Client: The target is an archaeal CBS domain protein. What is its binding site like?

Target sequence: MLPELTEIGKRRRKLGLKQAQLARLAQVSQSMIAKIESGKIDPSFSKTKQIFEALEQQEHGERLTARDILTKNIISVNASEKLTHAIGLMKKHDISQLPVFSGENVVGSITEETILEKISSVDESTGRTGKQQDLSKLKISDVMDEPFPRVTEDTPSSLLGSLLAHSKAVLIVRKEKIIGIVTKADLLKTISA

Starting minibinder: DLESLAEKFSVVISKMERIIRRIERVAKDGSLSDKEKRRKIKRLIKSFELLLMVFEMLAKKLQ

Co-folded model of the target and the binder:
Amino acid sequence: MLPELTEIGKRRRKLGLKQAQLARLAQVSQSMIAKIESGKIDPSFSKTKQIFEALEQQEHGERLTARDILTKNIISVNASEKLTHAIGLMKKHDISQLPVFSGENVVGSITEETILEKISSVDESTGRTGKQQDLSKLKISDVMDEPFPRVTEDTPSSLLGSLLAHSKAVLIVRKEKIIGIVTKADLLKTISA
Amino acid sequence: DLESLAEKFSVVISKMERIIRRIERVAKDGSLSDKEKRRKIKRLIKSFELLLMVFEMLAKKLQ
């Protein structure tokens, strides 16, 4: 029931894998992959199965969509809440990014970077008028940046990877309802599994 | 990375130092009543507490 050995080279090259990379994934020597692809050896059924299983696992990862990858439990904040609430959640849950909502609508995002930018820009010196910026009164709406990108649950993992090059997270929607979030950590789980 | 994290700590520490200096100036300001001094210092302490939370958030990244 195994495919033809000639498929190994074709499928490896389609995945963009070098022989050494496929060898590591299949737990065989790179020399064995090279000899199989050149037609010099006929490997055991067990080794052949390992190689095709590694190929199938990598091909399955490329067919994954946001539905397969997303995290359903979205930790978020409301735009009207105090900045300290967002910092507390980020610390409690060990996360570096939060979507910001107003009611049911996503209206922004907050990250460690947006918080630090706001803190750096706040001038705590008082002018001769006596006015000063009170950090403790900052609301999430004072700090937040543009919303994370939103895409459908059918979005391929490759597009998620491209979006995550430029955003800390991607929100996943089904029928205009946000159902999950994807981060680089979520994508990395699909590679190591 | 460590360089980026050190820069972030530097920002937070600098802001904390400025707040401490402002607390000292308020305490010494002869034009303010004791009630006004306490009110201003309480607000400055709240700002310091926010910066401490940010500091702790950053420190957690070091393990």
């Amino acid at each position: 029931m195994l495919p033809e050995l000639t498929e190994i080279g074709k499928r490896r090259r389609k995945l963009g894998l070098k022989q050494a990379q496929l060898a590591r994934l299949a737990q065989v020597s790179q020399s064995m992959i090279a000899k199989i692809e050149s037609g010099k050896i006929d490997p055991s059924f067990s080794k052949t199965k390992q190689i095709f299983e590694a190929l199938e696992q990598q091909e399955h990862g490329e067919r994954l969509t946001a539905r397969d990858i997303l995290t359903k439990n979205i930790i978020s904040v409301n735009a009207s809440e105090k900045l300290t609430h967002a910092i507390g959640l980020m610390k409690k849950h060990d996360i570096s990014q939060l979507p910001v909502f107003s009611g049911e609508n996503v209206v922004g995002s907050i990250t460690e970077e947006t918080i630090l930018e706001k803190i750096s820009s706040v001038d705590e010196s008082t002018g001769r008028t006596g006015k000063q910026q009170d950090l403790s009164k900052l609301k999430i709406s004072d700090v937040m940046d543009e919303p994370f990108p939103r895409v459908t649950e059918d979005t391929p993992s490759s597009l998620l990877g491209s979006l995550l090059a430029h955003s800390k997270a991607v929100l996943i929607v089904r029928k205009e309802k946000i159902i999950g979030i994807v981060t680089k950590a979520d994508l990395l789980k699909t590679i190591s599994a | 990375d460590l360089e980026s994290l050190a820069e972030k700590f530097s920002v937070v520490i600098s802001k904390m130092e400025r707040i401490i200096r402002r607390i000292e100036r308020v305490a010494k300001d002869g034009s303010l009543s004791d009630k006004e001094k306490r009110r201003k210092i309480k607000r400055l302490i709240k700002s310091f507490e926010l910066l401490l939370m940010v500091f702790e958030m950053l420190a957690k990244k070091l393990q």

Consultant: The site is a largely helical, hydrophobic patch, including Ile87, Met90, Ile119 and Leu135, with a charged rim. The binder's second helix covers it with Leu50, Leu51, Met53, Val54 and Met57, while the first helix contributes Lys8, Lys15 and Arg22. All structures and outcomes here are computed, not measured. Each variant is built on and compared with the best design so far, the template.

Client: What do Glu56Val and Lys60Arg do in the second helix?

Consultant: Predicted binding is reduced. Arg60 trades a hydrogen bond to the backbone of target Lys91 for a salt bridge with target Asp94, while Val56 loses the glutamate's salt bridge to Lys91. Loosening the hold on that lysine may be the cost.

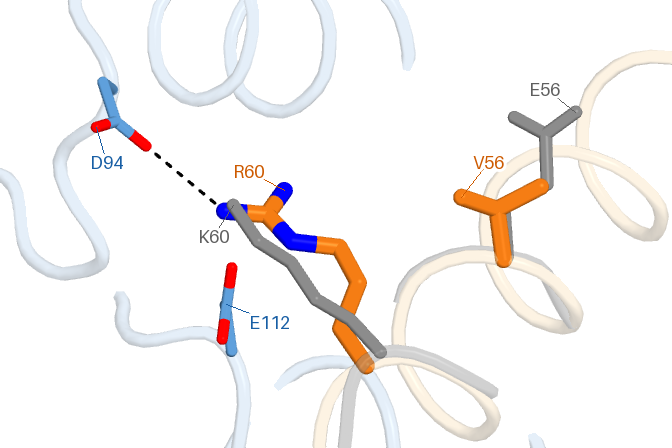
Lys60Arg and Glu56Val near target Asp94 and Glu112, with old side chains gray, new ones orange and target residues blue. Dashes in these pictures mark polar contacts in a single prediction; the text counts only contacts that most of the models share.

Client: How about Lys15Gln with Glu56Lys?

Consultant: Predicted binding is essentially unchanged, so the template stays. Gln15 gives up hydrogen bonds to the target backbone at Ile119 and Val122 but still touches Ile119. Lys56 rests against target Lys91 without a salt bridge, which suggests that bridge is dispensable.

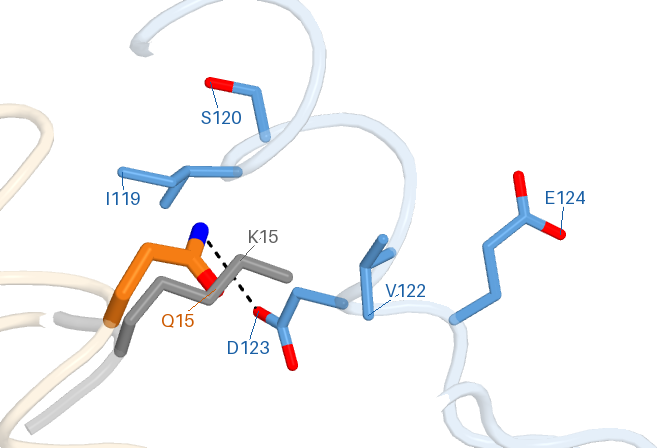
Lys15Gln beside target Ile119, Ser120 and Val122.

Client: And Lys15Tyr with Met57Val?

Consultant: That variant ranks far lower. It has no reliable placement on the target, so its contacts are unknown. Valine may be too short to reach target Met90 and Glu112 as methionine does, or tyrosine may crowd target Ile119.

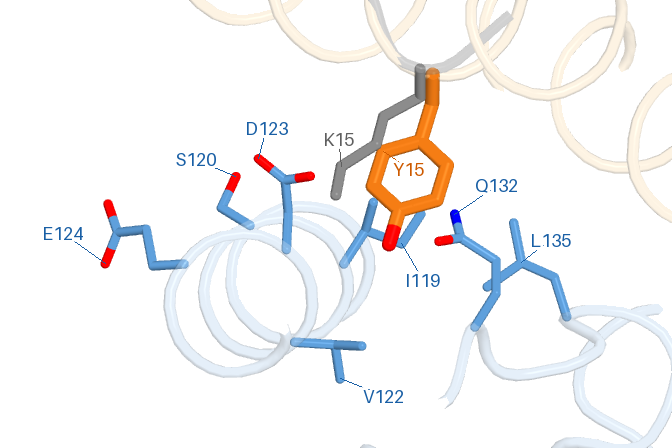
Lys15Tyr with target Ile119, Ser120 and Val122.

Client: What happens with Met53Trp and Val54Arg?

Consultant: Predicted binding is sharply reduced. Both original side chains lie against target Ile87, with Val54 also reaching Ile119. The new arrangement is uncertain, but burying a charge in this hydrophobic patch is probably costly, and tryptophan's bulk may add to that.

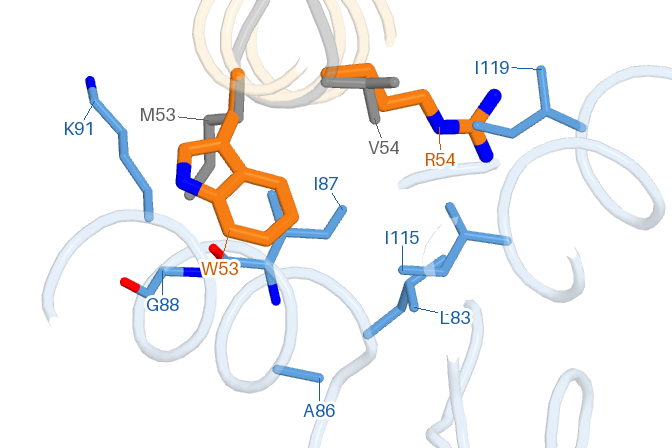
Met53Trp and Val54Arg overlaid on the template's pose, near target Ile87 and Ile119.

Client: What of Lys15Asp, Ile19Leu and Arg22Glu in the first helix?

Consultant: Together they are computed to be unfavorable, with no dependable pose. In the template, Arg22 hydrogen-bonds to target Gln132 and the Glu124 backbone, and Ile19 just grazes Glu124. The new acidic side chains plausibly repel this acidic stretch of the target.

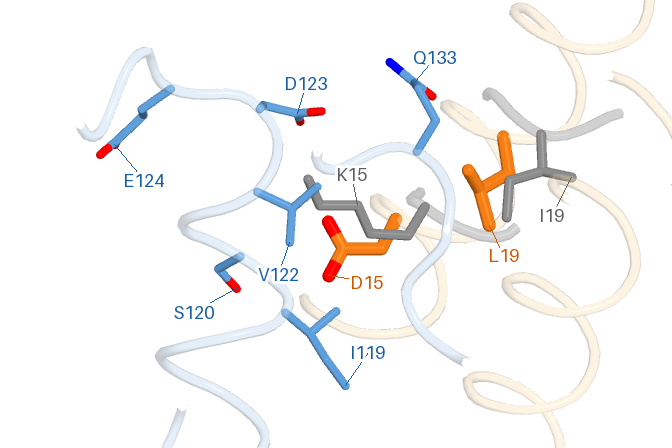
Lys15Asp and Ile19Leu near target Ile119, Asp123 and Glu124.

Client: How do Lys15Glu, Lys46Arg and Val54Ala fare?

Consultant: This is expected to be a much weaker binder, and its position is unresolved. Alanine would fill less of the space against target Ile87 and Ile119, and Glu15 brings negative charge near target Glu124. Lys46 only skims target Ser136 to begin with, but no mutation can be singled out.

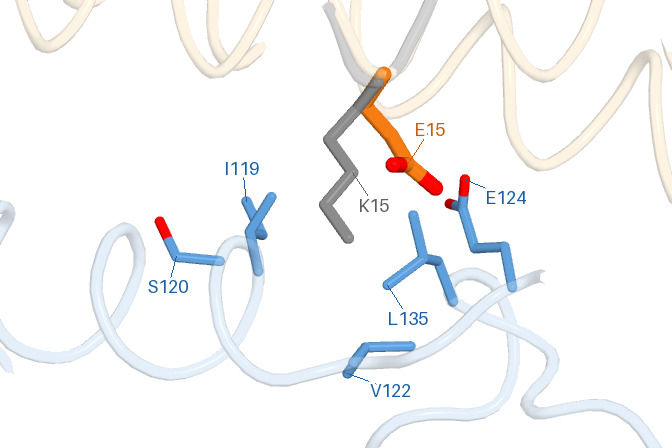
Lys15Glu overlaid on the template's pose, near target Ile119 and Glu124.

Client: What about Met53Asn with Val54Arg?

Consultant: It ranks far lower, again without a trustworthy pose. Polar side chains replace the hydrophobic cover over target Ile87. Arg54 is a natural suspect, although both variants carrying it also lose Met53.

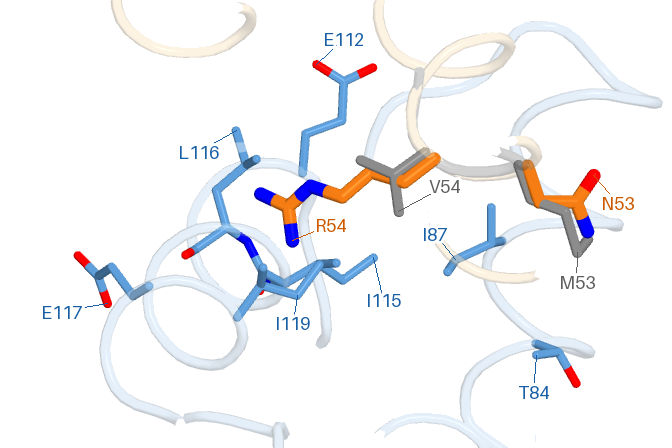
Met53Asn and Val54Arg overlaid on the template's pose, near target Thr84, Ile87 and Ile119.

Client: And Lys8His with Val11Thr?

Consultant: The variant ranks about level and is not kept. His8 stays against target Leu116 but loses the salt bridge to Glu113, while Thr11 settles onto target Ser120, which valine only brushes. This edge of the interface seems tolerant.

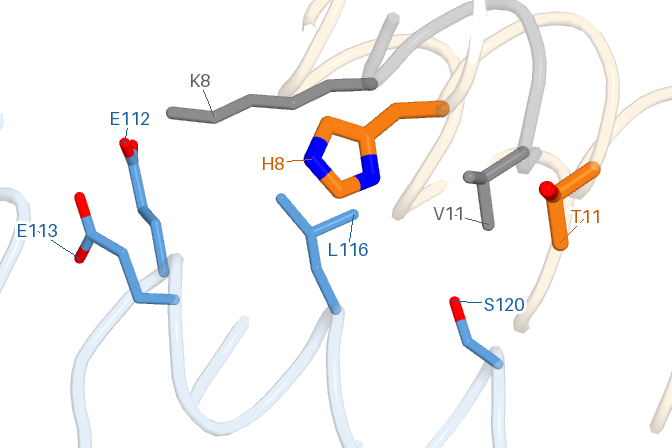
Lys8His and Val11Thr beside target Glu113, Leu116 and Ser120.

Client: What comes of Lys8Arg and Arg22Gln?

Consultant: Predicted binding is about the same, so the starting design remains the template. Arg8 pairs with target Glu112 as well as Glu113. Gln22 keeps the hydrogen bond to target Gln132 but lets go of Glu124. Gain and loss may cancel, or neither may matter much.

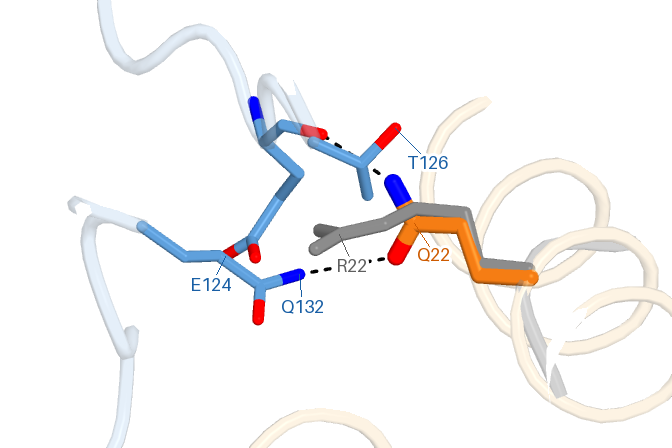
Arg22Gln with target Glu124, Thr126 and Gln132.

Client: How about Met57Leu and Lys60Gln?

Consultant: Predicted binding is improved, and this becomes the template. Leu57 retains methionine's contacts with target Met90 and Glu112 and adds Lys91. Gln60 keeps the hydrogen bond to the Lys91 backbone, nestles against that residue and hydrogen-bonds to target Asp94. A neutral amide may suit a lysine's neighborhood better than another positive charge, though either mutation could be responsible.

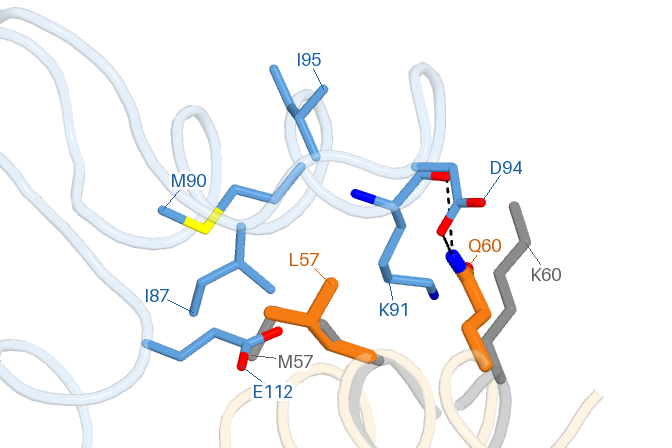
Met57Leu and Lys60Gln among target Met90, Lys91, Asp94 and Glu112.

Client: What do Leu57Trp and Gln60Lys do?

Consultant: The variant ranks lower. Trp57 reaches target Ser96 and Ile115 but leaves Lys91, and Lys60 loses glutamine's hydrogen bonds to target Lys91 and Asp94. Salt bridges gained elsewhere apparently do not make up for the looser fit here.

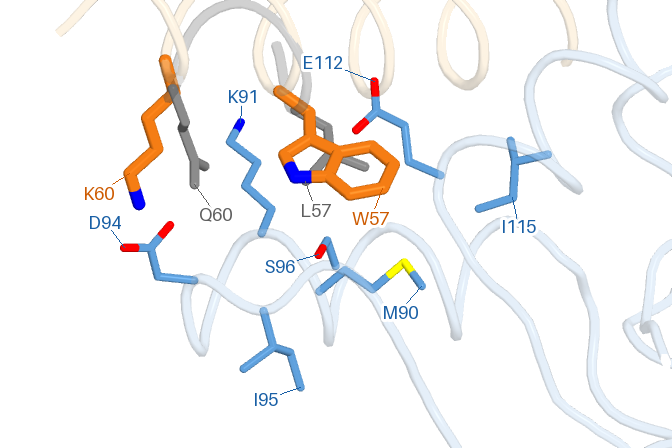
Leu57Trp and Gln60Lys near target Lys91, Asp94, Ser96 and Ile115.

Client: And Arg43Ser, Lys46Gly and Leu51Met?

Consultant: These are computed to be favorable, and all are carried forward. In the template, Arg43 and Lys46 hardly engage the target. Now Ser43 hydrogen-bonds to the backbone of target Asp134, and binder Ser47 trades its earlier bond to Asp134 for backbone-mediated ones with Gln133 and Asp134. Met51 lies against target Ile119, whereas leucine meets Leu135. Smaller side chains may let the helix sit better against the target loop, but Met51 could contribute too.

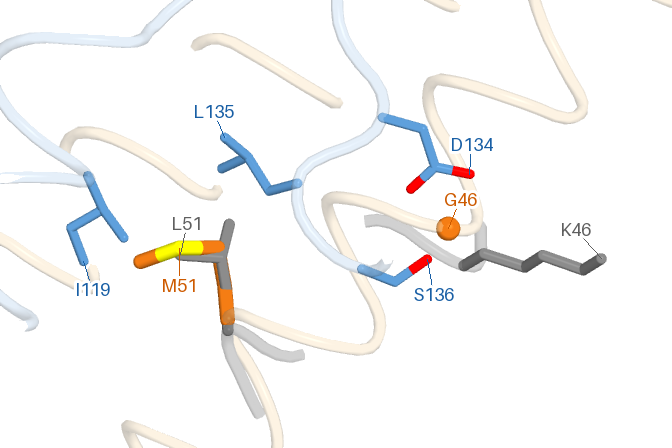
Leu51Met and Lys46Gly with target Ile119, Asp134, Leu135 and Ser136.

Client: What follows from Ser4Ala, Ser43Arg and Gly46Lys?

Consultant: A weaker binder is expected. Position 4 makes no lasting contact either way. Arg43 loses serine's hydrogen bond and sits near the like charge of target Lys137, Lys46 only grazes Ser136, and binder Ser47 loses its new bonds to the loop. Since Met51 is still present, this supports a role for the small residues at 43 and 46.

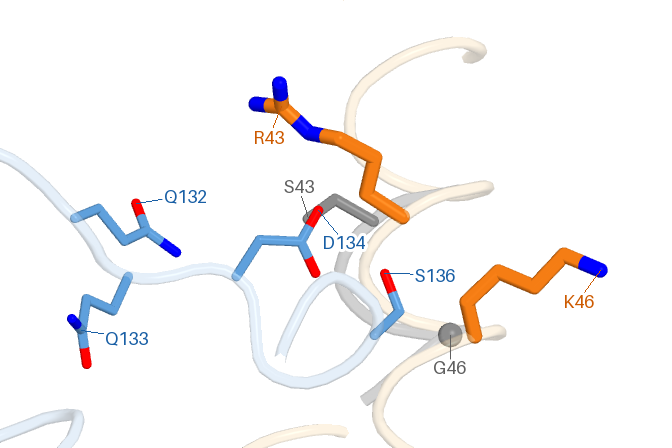
Ser43Arg and Gly46Lys beside target Gln133, Asp134 and Ser136.

Client: What about Ile41Lys, Leu57Asn and Lys61Thr?

Consultant: Predicted binding is greatly reduced. Asn57 hydrogen-bonds to the backbone of target Ile87 but abandons Met90 and Glu112. Thr61 loses lysine's salt bridge to target Glu112 and hydrogen bond to Ser96. These losses probably dominate, though Lys41, which makes no steady target contact, might disturb the binder's own fold.

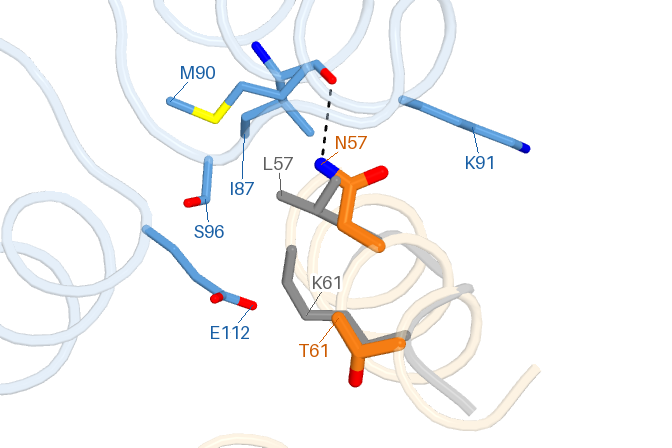
Leu57Asn and Lys61Thr near target Ile87, Met90, Ser96 and Glu112.

Client: How do Lys15Gly and Lys40Arg fare?

Consultant: The variant ranks higher and becomes the template. Gly15 gives up the salt bridge that Lys15 makes to target Asp123 in the preceding template, and Arg40 has no stable contact, so their own contacts do not explain the gain. Elsewhere, binder Arg18 hydrogen-bonds to the backbone of target Ile119, while binder Val11 and Val54 gain contact with Leu116 and Ile119 respectively, although Ser43 loses its hydrogen bond. Removing the lysine may let its neighbors move in.

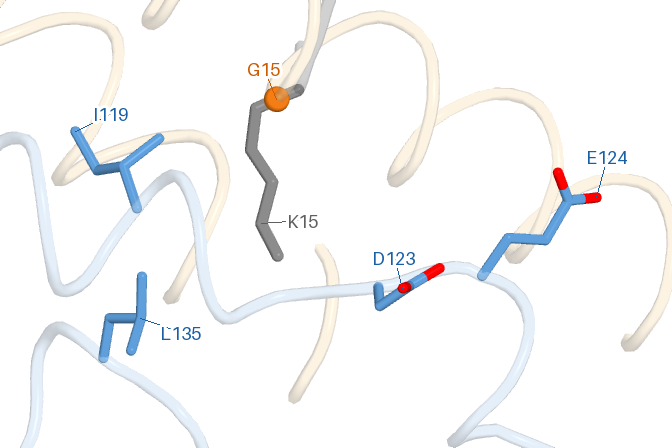
Lys15Gly with target Ile119, Asp123 and Glu124.

Client: Which design is best overall?

Consultant: That one, which ranks far higher than the start. It carries Lys15Gly, Lys40Arg, Arg43Ser, Lys46Gly, Leu51Met, Met57Leu and Lys60Gln.

Final sequence: DLESLAEKFSVVISGMERIIRRIERVAKDGSLSDKEKRRRIKSLIGSFELMLMVFELLAQKLQ

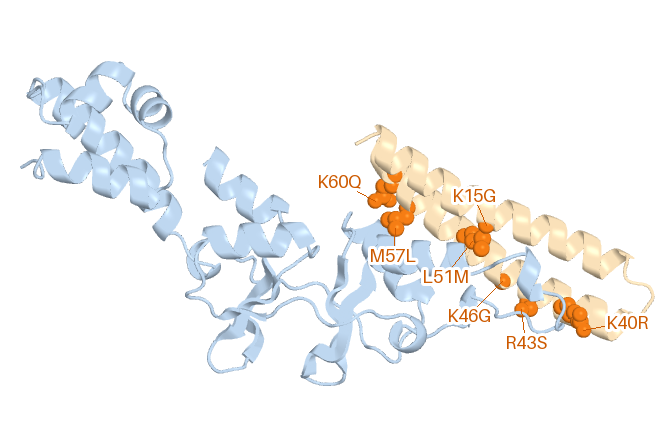
The final complex, with the target pale blue, the binder pale orange and side chains that differ from the start as orange spheres.

Client: So what does this target want from a binder?

Consultant: The predictions favor a hydrophobic helical face, with binder Leu50, Met51, Met53, Val54 and Leu57 covering the patch around target Ile87, Met90, Ile119 and Leu135. Polar partners line the rim: binder Lys8 and Lys61 meet the target's acidic Glu112 and Glu113 region, Gln60 engages target Lys91, and Ser47 bonds to the loop around Asp134. Binder Arg18 and Arg21 face target Asp123 and Glu124. Small residues are favored at binder positions 15, 43 and 46, apparently because they let neighbors make contact.

The predictions disfavor polar or charged replacements at binder positions 53, 54 and 57, large size changes there, added acidic residues facing target Glu124, and long basic side chains at 43 and 46. Every variant combines mutations, so these patterns are firmer than the verdict on any single substitution.